Engineer: The target is a predicted nuclear transport protein from Pentapetalae, possibly just one domain of it: MEEQAEMVGRAFVDHYYHLFDTERASLSSLYQPTSMLSFEGQKIFGVDDITSKLNQLPFDQCKHLISTIDSQPSSPTGGIVVFVSGSLQLPGEEHHLRFSQMFHLIPTPQGSFFLQNDIFRLNYG

The starting nanobody, numbered sequentially along its chain, is: EVQLVESGGGLVQAGESLRLSCAASGSLLRVSSAGWYRQPPGKQREGVAAIPLFGGPTYAESVKGRFAISKANAKNTVYLQMNSLRPEDTAVYYCKVERGRRSYWGQGTQVTVSS

Predicted complex (target, then binder):
């Protein structure tokens, strides 16, 4: 159970940030109508609003550099909490921005996972 | 060594339904993506349905609305529900499971749809 949570969490982090950094519009496929994003304290609900927020961020051509990934089962029913720390590199910037992000993945009836909760923070110090 | 065993194929009449099963050895499916492919007579193998680890299932246009893929992770089994079957659905159907860089295939099960 814990080993599977770590495997799923690592796979998700690789997938999520690859899409974010290269094909951000495709992130919509990971969310559902019940999903919620907290971005720097702003709460956003649902696939369309979350996707719109993410596409409007001034992170064009950004690169997420992942430092740590922590994964835990959130319940016996198969949910997984993933906590990420790392740096965000923007074009033309020598100084990386530090960030933390939490994902809560929930099993779908079809046997996949979707992103139920998403919390993102820039860590200014 | 991971083995995938398909079952549920057979001969059916057009318009009928069939449910394919793909039993996986071990506890592989919860951490894997899965898919169904088919090889019609005299043609190359083509994708039919896929269920990624993250997000919802995808389907070939020719089967959308008629076929449904799912993974029963507790039973370590992948299913393909095939409704409203047509003669052009005749093929050997293969289960595929992917985890990381590794892919696993079943032996195939024959589906024949008569008019």
């Amino acid at each position: 159970m814990e080993e599977q949570a770590e495997m799923v969490g690592r796979a998700f982090v690789d997938h999520y940030y690859h899409l974010f950094d290269t094909e951000r519009a495709s992130l919509s496929s990971l969310y559902q109508p019940t999903s919620m994003l907290s971005f720097e304290g702003q709460k956003i609900f649902g696939v369309d609003d979350i996707t719109s927020k993410l596409n409007q961020l001034p992170f064009d051509q950004c690169k997420h550099l992942i430092s740590t990934i922590d994964s835990q089962p959130s319940s016996p029913t198969g949910g997984i909490v993933v906590f990420v720390s790392g740096s965000l590199q923007l074009p033309g910037e020598e100084h990386h921005l530090r960030f933390s992000q939490m994902f809560h993945l929930i099993p779908t009836p079809q046997g996949s996972f979707f992103l139920q909760n998403d919390i993102f923070r820039l860590n200014y110090g | 060594e991971v083995q995938l065993v398909e079952s549920g194929g057979g001969l059916v009449q057009a318009g009928e339904s069939l449910r394919l099963s793909c039993a996986a050895s071990g506890s592989l499916l919860r951490v894997s993506s899965a898919g169904w492919y088919r090889q019609p007579p005299g043609k190359q193998r083509e994708g039919v349905a896929a269920i990624p680890l993250f997000g919802g299932p995808t389907y070939a246009e020719s089967v959308k609305g008629r076929f449904a893929i799912s993974k029963a992770n507790a039973k370590n089994t992948v299913y393909l529900q095939m409704n409203s079957l047509r003669p052009e659905d005749t093929a050997v159907y293969y289960c595929k499971v992917e985890r990381g860089r590794r892919s696993y295939w079943g032996q195939g099960t024959q589906v024949t749809v008569s008019s």

Analyst: All structures and binding effects here are computed rather than measured, and they may be mistaken.

Engineer: The binder's Leu53, in CDR2, rests against the target's Phe113 and shares a backbone hydrogen bond with it. Gain, loss or no change from Leu53Tyr?

Analyst: A large predicted loss. The candidate has no reliable docked position, so its contacts can't be read. A rigid ring with a polar tip may simply not fit here.

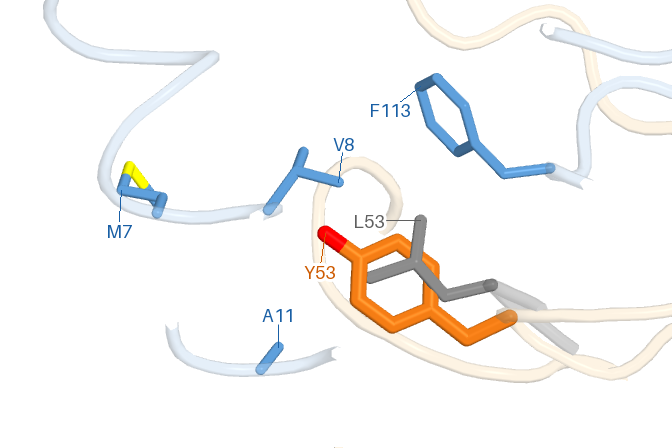
Leu53Tyr near the target's Met7, Val8, Ala11 and Phe113, with the old side chain gray, the new one orange and target residues blue. In every panel, a dashed line is a polar contact in that particular model; only those that persist from model to model count as bonds in the text.

Engineer: Next door, Phe54 touches the target's Val8, Ala11, Phe12, His15 and Phe113. Would Phe54Tyr tighten or loosen the grip?

Analyst: Loosen it greatly, by prediction, and again the placement is uncertain. Tyrosine adds only a hydroxyl, which suggests that this largely hydrophobic pocket lacks either room or a hydrogen-bond partner for it.

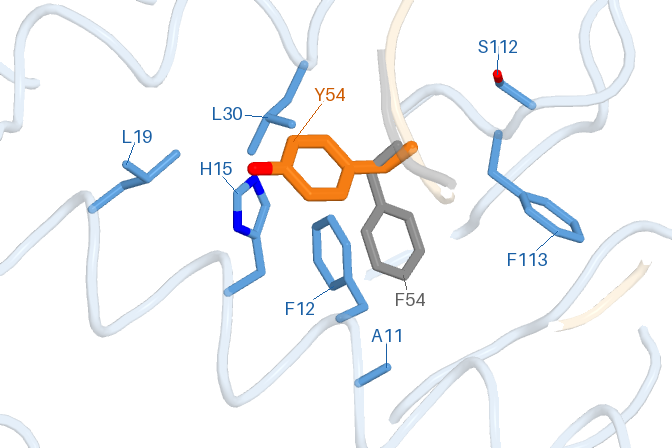
Phe54Tyr laid onto the earlier design's pose, among the target's Ala11, Phe12, His15 and Phe113.

Engineer: Pro52 in CDR2 hydrogen-bonds through its backbone to the target's Ser112. What's Pro52Ser likely to do to binding?

Analyst: Likely diminish it. Serine keeps that bond, so the contacts don't explain the drop. Proline restricts the backbone and may help hold the loop in shape.

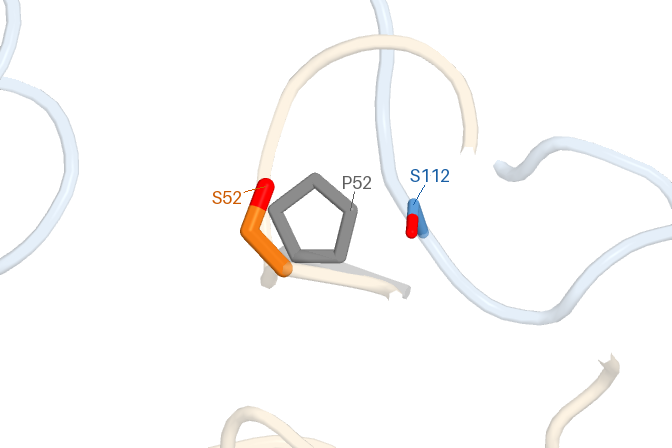
Pro52Ser beside the target's Ser112.

Engineer: Ile51, also in CDR2, lies against the target's Gln110 and Gly111. Is Ile51Leu likely to strengthen binding?

Analyst: Yes, likely, and this candidate becomes the reference. Leucine touches just Gln110, and the binder's Gly55 loses its backbone hydrogen bond to the target's Ser112. The contacts offer no clear reason for the gain.

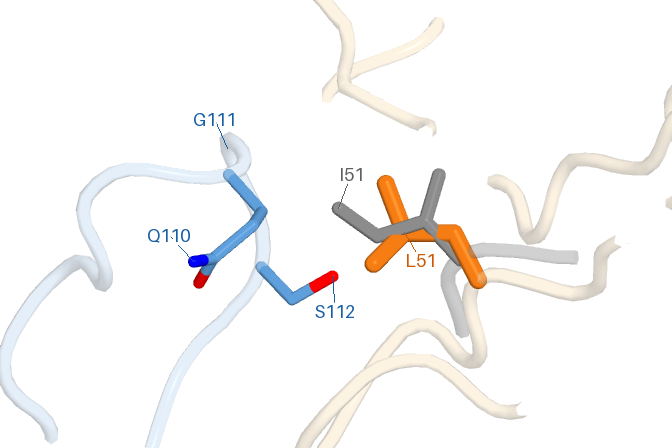
Ile51Leu beside the target's Gln110, Gly111 and Ser112.

Engineer: In this reference, CDR1's Arg30 touches the target's Gln4 and Phe113, and hydrogen-bonds to Gln4 and the Gly78 backbone. Would the Arg30Ser variant be a stronger or a weaker candidate for binding?

Analyst: Neither; it seems equivalent in the predictions, so the reference stays. Serine merely rests against Gln4. Arginine's hydrogen bonds may be worth little once it has paid for shedding water and fixing its long side chain.

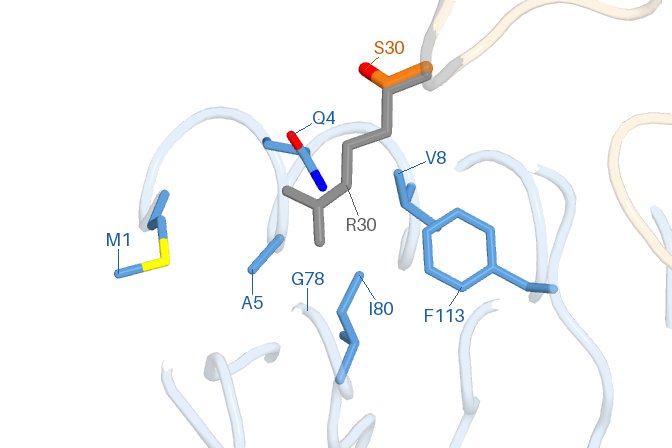
Arg30Ser with the target's Gln4, Val8, Gly78 and Phe113.

Engineer: The binder's Leu51 leans on the target's Gln110. Gain, loss or no change from Leu51Ser?

Analyst: A large computed loss. Serine forms a hydrogen bond to the target's Ser112, but neither it nor framework Ser70 now touches Gln110. A polar bond apparently cannot replace the nonpolar bulk here.

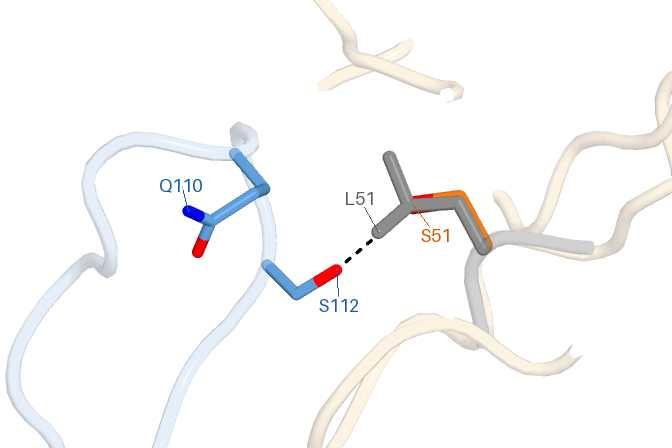
Leu51Ser beside the target's Gln110 and Ser112.

Engineer: Back to Arg30, which reaches the target's Gln4, Gly78 and Phe113. Would Arg30Asn tighten or loosen the grip?

Analyst: Neither, likely, and it isn't kept. Asparagine still touches and hydrogen-bonds to Gln4 but loses the other partners. As with serine, the positive charge and long reach look dispensable.

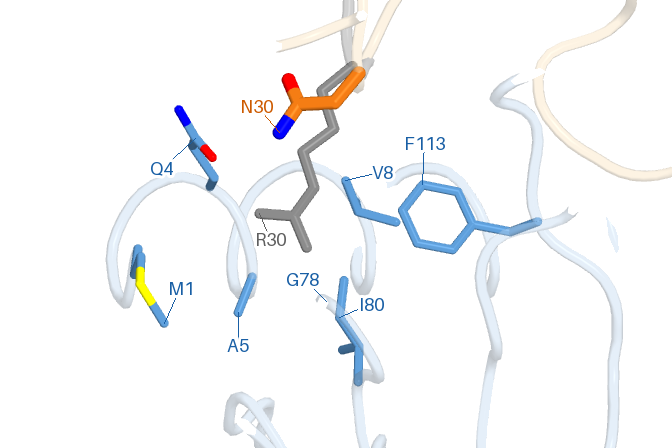
Arg30Asn with the target's Gln4, Val8, Gly78 and Phe113.

Engineer: Take that same arginine together with Pro52, whose backbone bonds to the target's Ser112. What's Arg30Gly+Pro52Ile likely to do to binding?

Analyst: Likely diminish it severely. Gly30 only grazes the target's Met7, while Ile52 keeps the backbone bond. The binder's Val31 leaves Met7 and Val8, and its Leu29 moves onto Gln4 and Val8. Adding glycine and removing proline could make both loops floppier, but their effects can't be separated.

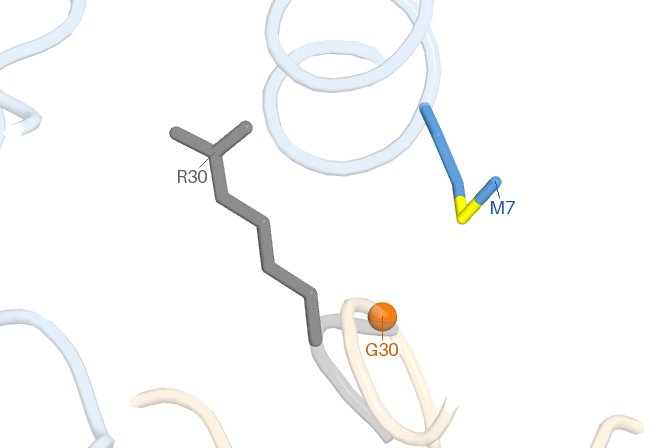
Arg30Gly near the target's Met7, with the old binder laid onto the new pose.

Engineer: Now pair Arg30, with its bonds to the target's Gln4 and Gly78, and Leu53, which sits against Phe113. Is Arg30Ser+Leu53Met likely to strengthen binding?

Analyst: Yes, likely, and both mutations enter the reference. Met53 keeps the backbone bond to Phe113 and lies against Val8 and Ala11 on the target's helix, while Ser30 touches Met7. The binder's Leu29 settles onto Gln4, Val8 and Phe113, as its Val31 leaves Met7 and Val8 and Pro52 loses its bond to Ser112.

Arg30Ser alone was neutral, which points to methionine, perhaps helped by the serine. Its flexible, unbranched chain may fit the helix in a way leucine and tyrosine cannot.

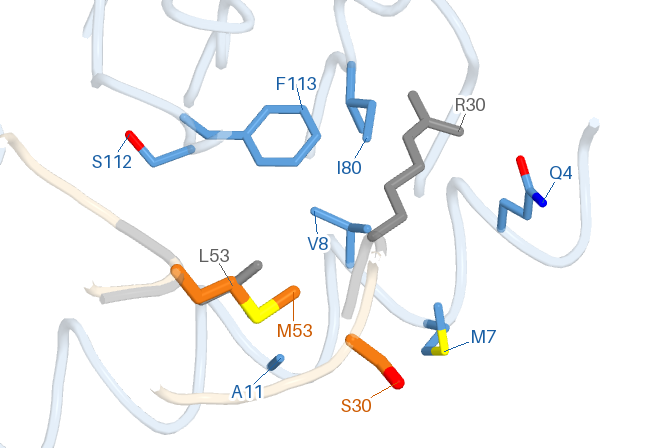
Arg30Ser+Leu53Met with the target's Gln4, Met7, Val8, Ala11 and Phe113.

Engineer: CDR1's Leu29 now covers the target's Gln4, Met7, Val8 and Phe113, and CDR2's Gly55 bonds through its backbone to Ser112 and Phe113. Would Leu29Met+Gly55Leu make a stronger or a weaker candidate?

Analyst: Weaker, the predictions suggest. Met29 loses Met7. Leu55 reaches the target's Ser29 and keeps the Ser112 bond but loses the one to Phe113, and Leu51 comes off Ser112. New hydrogen bonds from the binder's Ser27 and Ser30 to Gln4 don't compensate. A side chain at 55 may disturb the backbone pairing, though either mutation could be responsible.

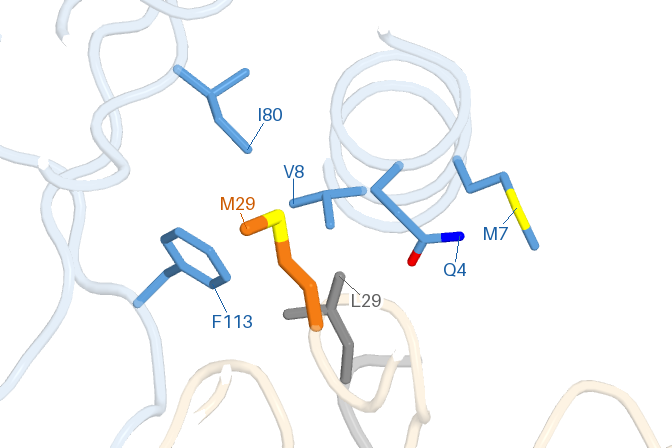
Leu29Met with the target's Gln4, Met7, Val8 and Phe113.

Engineer: Leu51 currently touches the target's Gln110 and Ser112, while Glu98 in CDR3 has no lasting contact. Gain, loss or no change from Leu51Ile+Glu98Lys?

Analyst: No predicted change, so the reference stands. Isoleucine keeps both partners and adds Gly111, and Lys98 stays clear of the target. Both mutations may be harmless, or their effects may cancel.

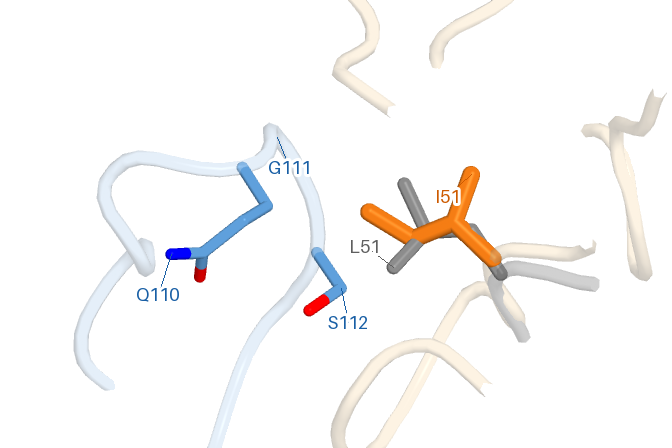
Leu51Ile beside the target's Gln110, Gly111 and Ser112.

Engineer: The binder's Ser30 touches the target's Met7, and Gly56 in CDR2 just brushes the target's Ser29. Would Ser30Trp+Gly56His tighten or loosen the grip?

Analyst: Loosen it, as modelled. Trp30 touches Gln4 as well as Met7, and His56 only skims the target's Ser29 and Tyr31. Pro52 regains its bond to Ser112, but Leu51 and Gly55 lose their links to that residue, and Pro57 leaves Gln110. The added bulk may unsettle CDR2, though neither mutation is isolated.

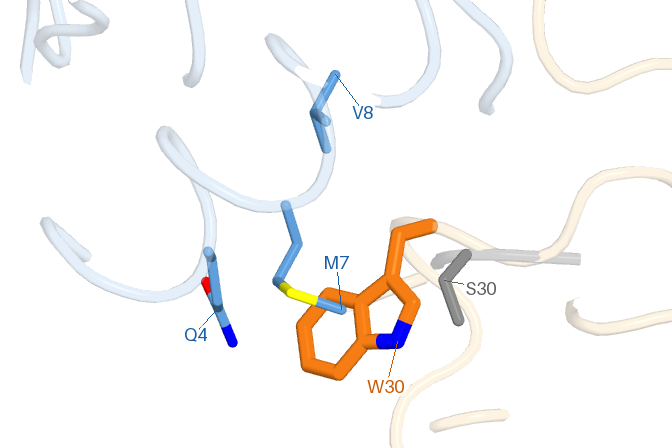
Ser30Trp with the target's Gln4, Met7 and Val8.

Engineer: Ser33 in CDR1 makes no consistent contact with the target. What's Ser33Thr likely to do to binding?

Analyst: Likely nothing, and it isn't carried forward. Threonine makes no lasting contact either, so its extra methyl presumably has nothing to gain or disturb.

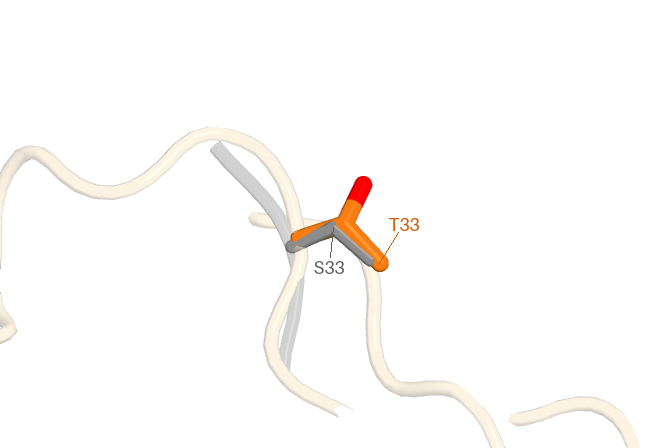
Ser33Thr, with no target residue close enough to be drawn.

Engineer: Return to Leu51, against the target's Gln110 and Ser112. Is Leu51Ile alone likely to strengthen binding?

Analyst: No, probably neutral, so leucine stays. Isoleucine touches the same residues. Leucine's earlier advantage doesn't reappear with Ser30 and Met53 present, so the preference between these isomers may depend on the surrounding residues.

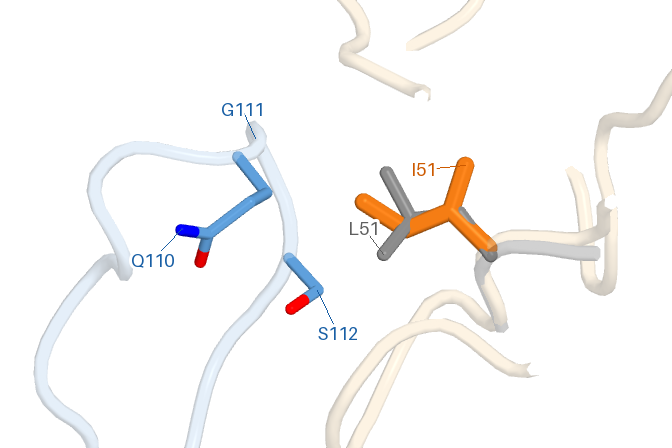
Leu51Ile with the target's Gln110, Gly111 and Ser112.

Engineer: The binder's Leu29 lies across the target's Gln4, Met7, Val8 and Phe113, and Pro52 now only grazes Ser112. Would Leu29Tyr+Pro52Phe be a stronger or a weaker candidate?

Analyst: Weaker, it seems from the predictions. Tyr29 misses Met7, as methionine did. Phe52 makes a backbone bond to Ser112, but Leu51 and Gly55 lose their links to it, and framework Asn73 loses its bond to the target's Gly111. The blame can't be divided, although every candidate lacking Pro52 has fared worse, consistent with a role in shaping the loop.

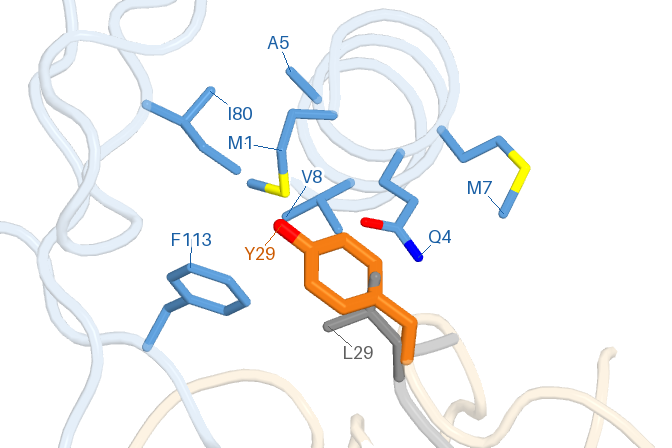
Leu29Tyr with the target's Gln4, Met7, Val8 and Phe113.

Engineer: Glu98 in CDR3 has no steady partner on the target. Gain, loss or no change from Glu98Lys by itself?

Analyst: No change is expected, and the reference keeps glutamate. Lysine finds no partner either, so the charge here appears to matter little.

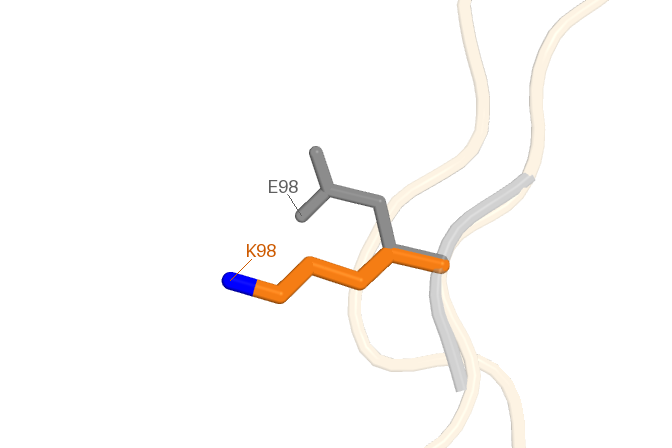
Glu98Lys, with no target residue near enough to be drawn.

Engineer: CDR1's Ala34 has no regular target contact. Met53 touches the target's Val8 and Ala11 and pairs with the Phe113 backbone. Would Ala34Met+Met53Leu tighten or loosen the grip?

Analyst: Loosen it greatly, by prediction. Leu53 keeps the backbone bond but loses Val8 and Ala11, and Met34 stays off the target. The binder's Leu29 leaves Gln4, Val8 and Phe113, while its Leu28 and Val31 meet Met7 and Ser30 meets Gln4. This fits the idea that Met53 supports Leu29's placement, but the larger residue at 34 could also distort CDR1.

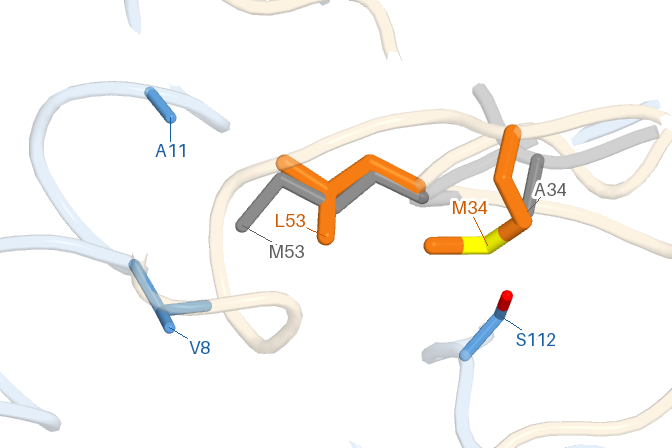
Ala34Met+Met53Leu with the target's Val8, Ala11 and Ser112.

Engineer: Leu51 sits against the target's Gln110 and Ser112. What's Leu51Tyr likely to do to binding?

Analyst: Likely diminish it sharply, and no dependable pose emerges. The ring is probably too large for a site that accepts leucine and isoleucine but fares badly with little serine.

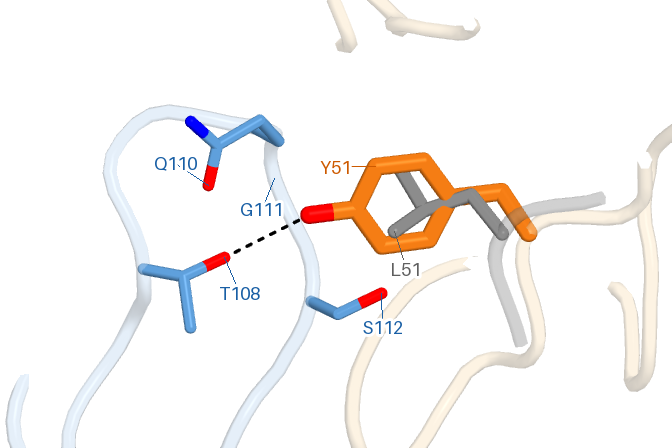
Leu51Tyr near the target's Thr108, Gln110, Gly111 and Ser112.

Engineer: Which design comes out best overall?

Analyst: The reference carrying Arg30Ser+Ile51Leu+Leu53Met. It is predicted to bind far better than the start, with a confidently modelled interface. Its sequence is: EVQLVESGGGLVQAGESLRLSCAASGSLLSVSSAGWYRQPPGKQREGVAALPMFGGPTYAESVKGRFAISKANAKNTVYLQMNSLRPEDTAVYYCKVERGRRSYWGQGTQVTVSS

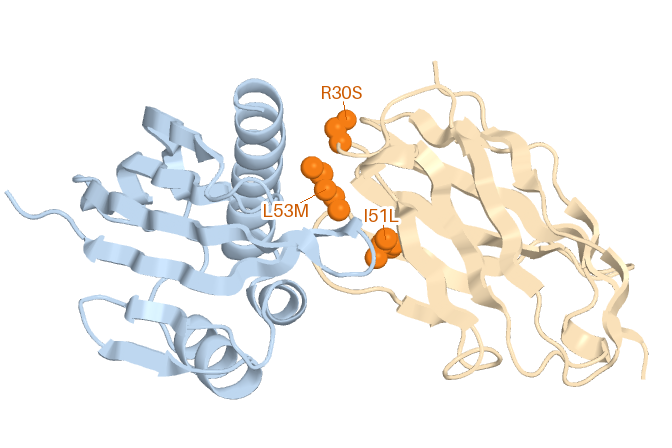
The whole final complex, with the target pale blue, the binder pale orange and the side chains that differ from the start as orange spheres.

Engineer: What does this target want from a binder?

Analyst: The predictions favor nonpolar side chains against its helix, with backbone hydrogen bonds along its Gln110 to Phe113 stretch. The binder's Phe54 occupies the pocket of Val8, Ala11, Phe12, His15 and Phe113, and flexible Met53 lies on Val8 and Ala11. Its Leu29 covers Gln4, Met7, Val8 and Phe113, though that position changed only in paired mutations. Position 51 needs a medium aliphatic residue, leucine or isoleucine.

The binder's Met53 and Gly55 pair with the Phe113 backbone, while framework Lys71 bonds to Gln110 and Gly111, and Asn73 to Gly111. Pro57 and Ser70 also rest on Gln110. Keeping Pro52 is favored, as is keeping Gly55 and Gly56, on weaker evidence.

Position 30 tolerates serine, asparagine or arginine, and the mutations at 33 and 98 make no predicted difference. The predictions argue against tyrosine at 51, 53 or 54, and against trading the nonpolar bulk at 51 for serine's hydrogen bond.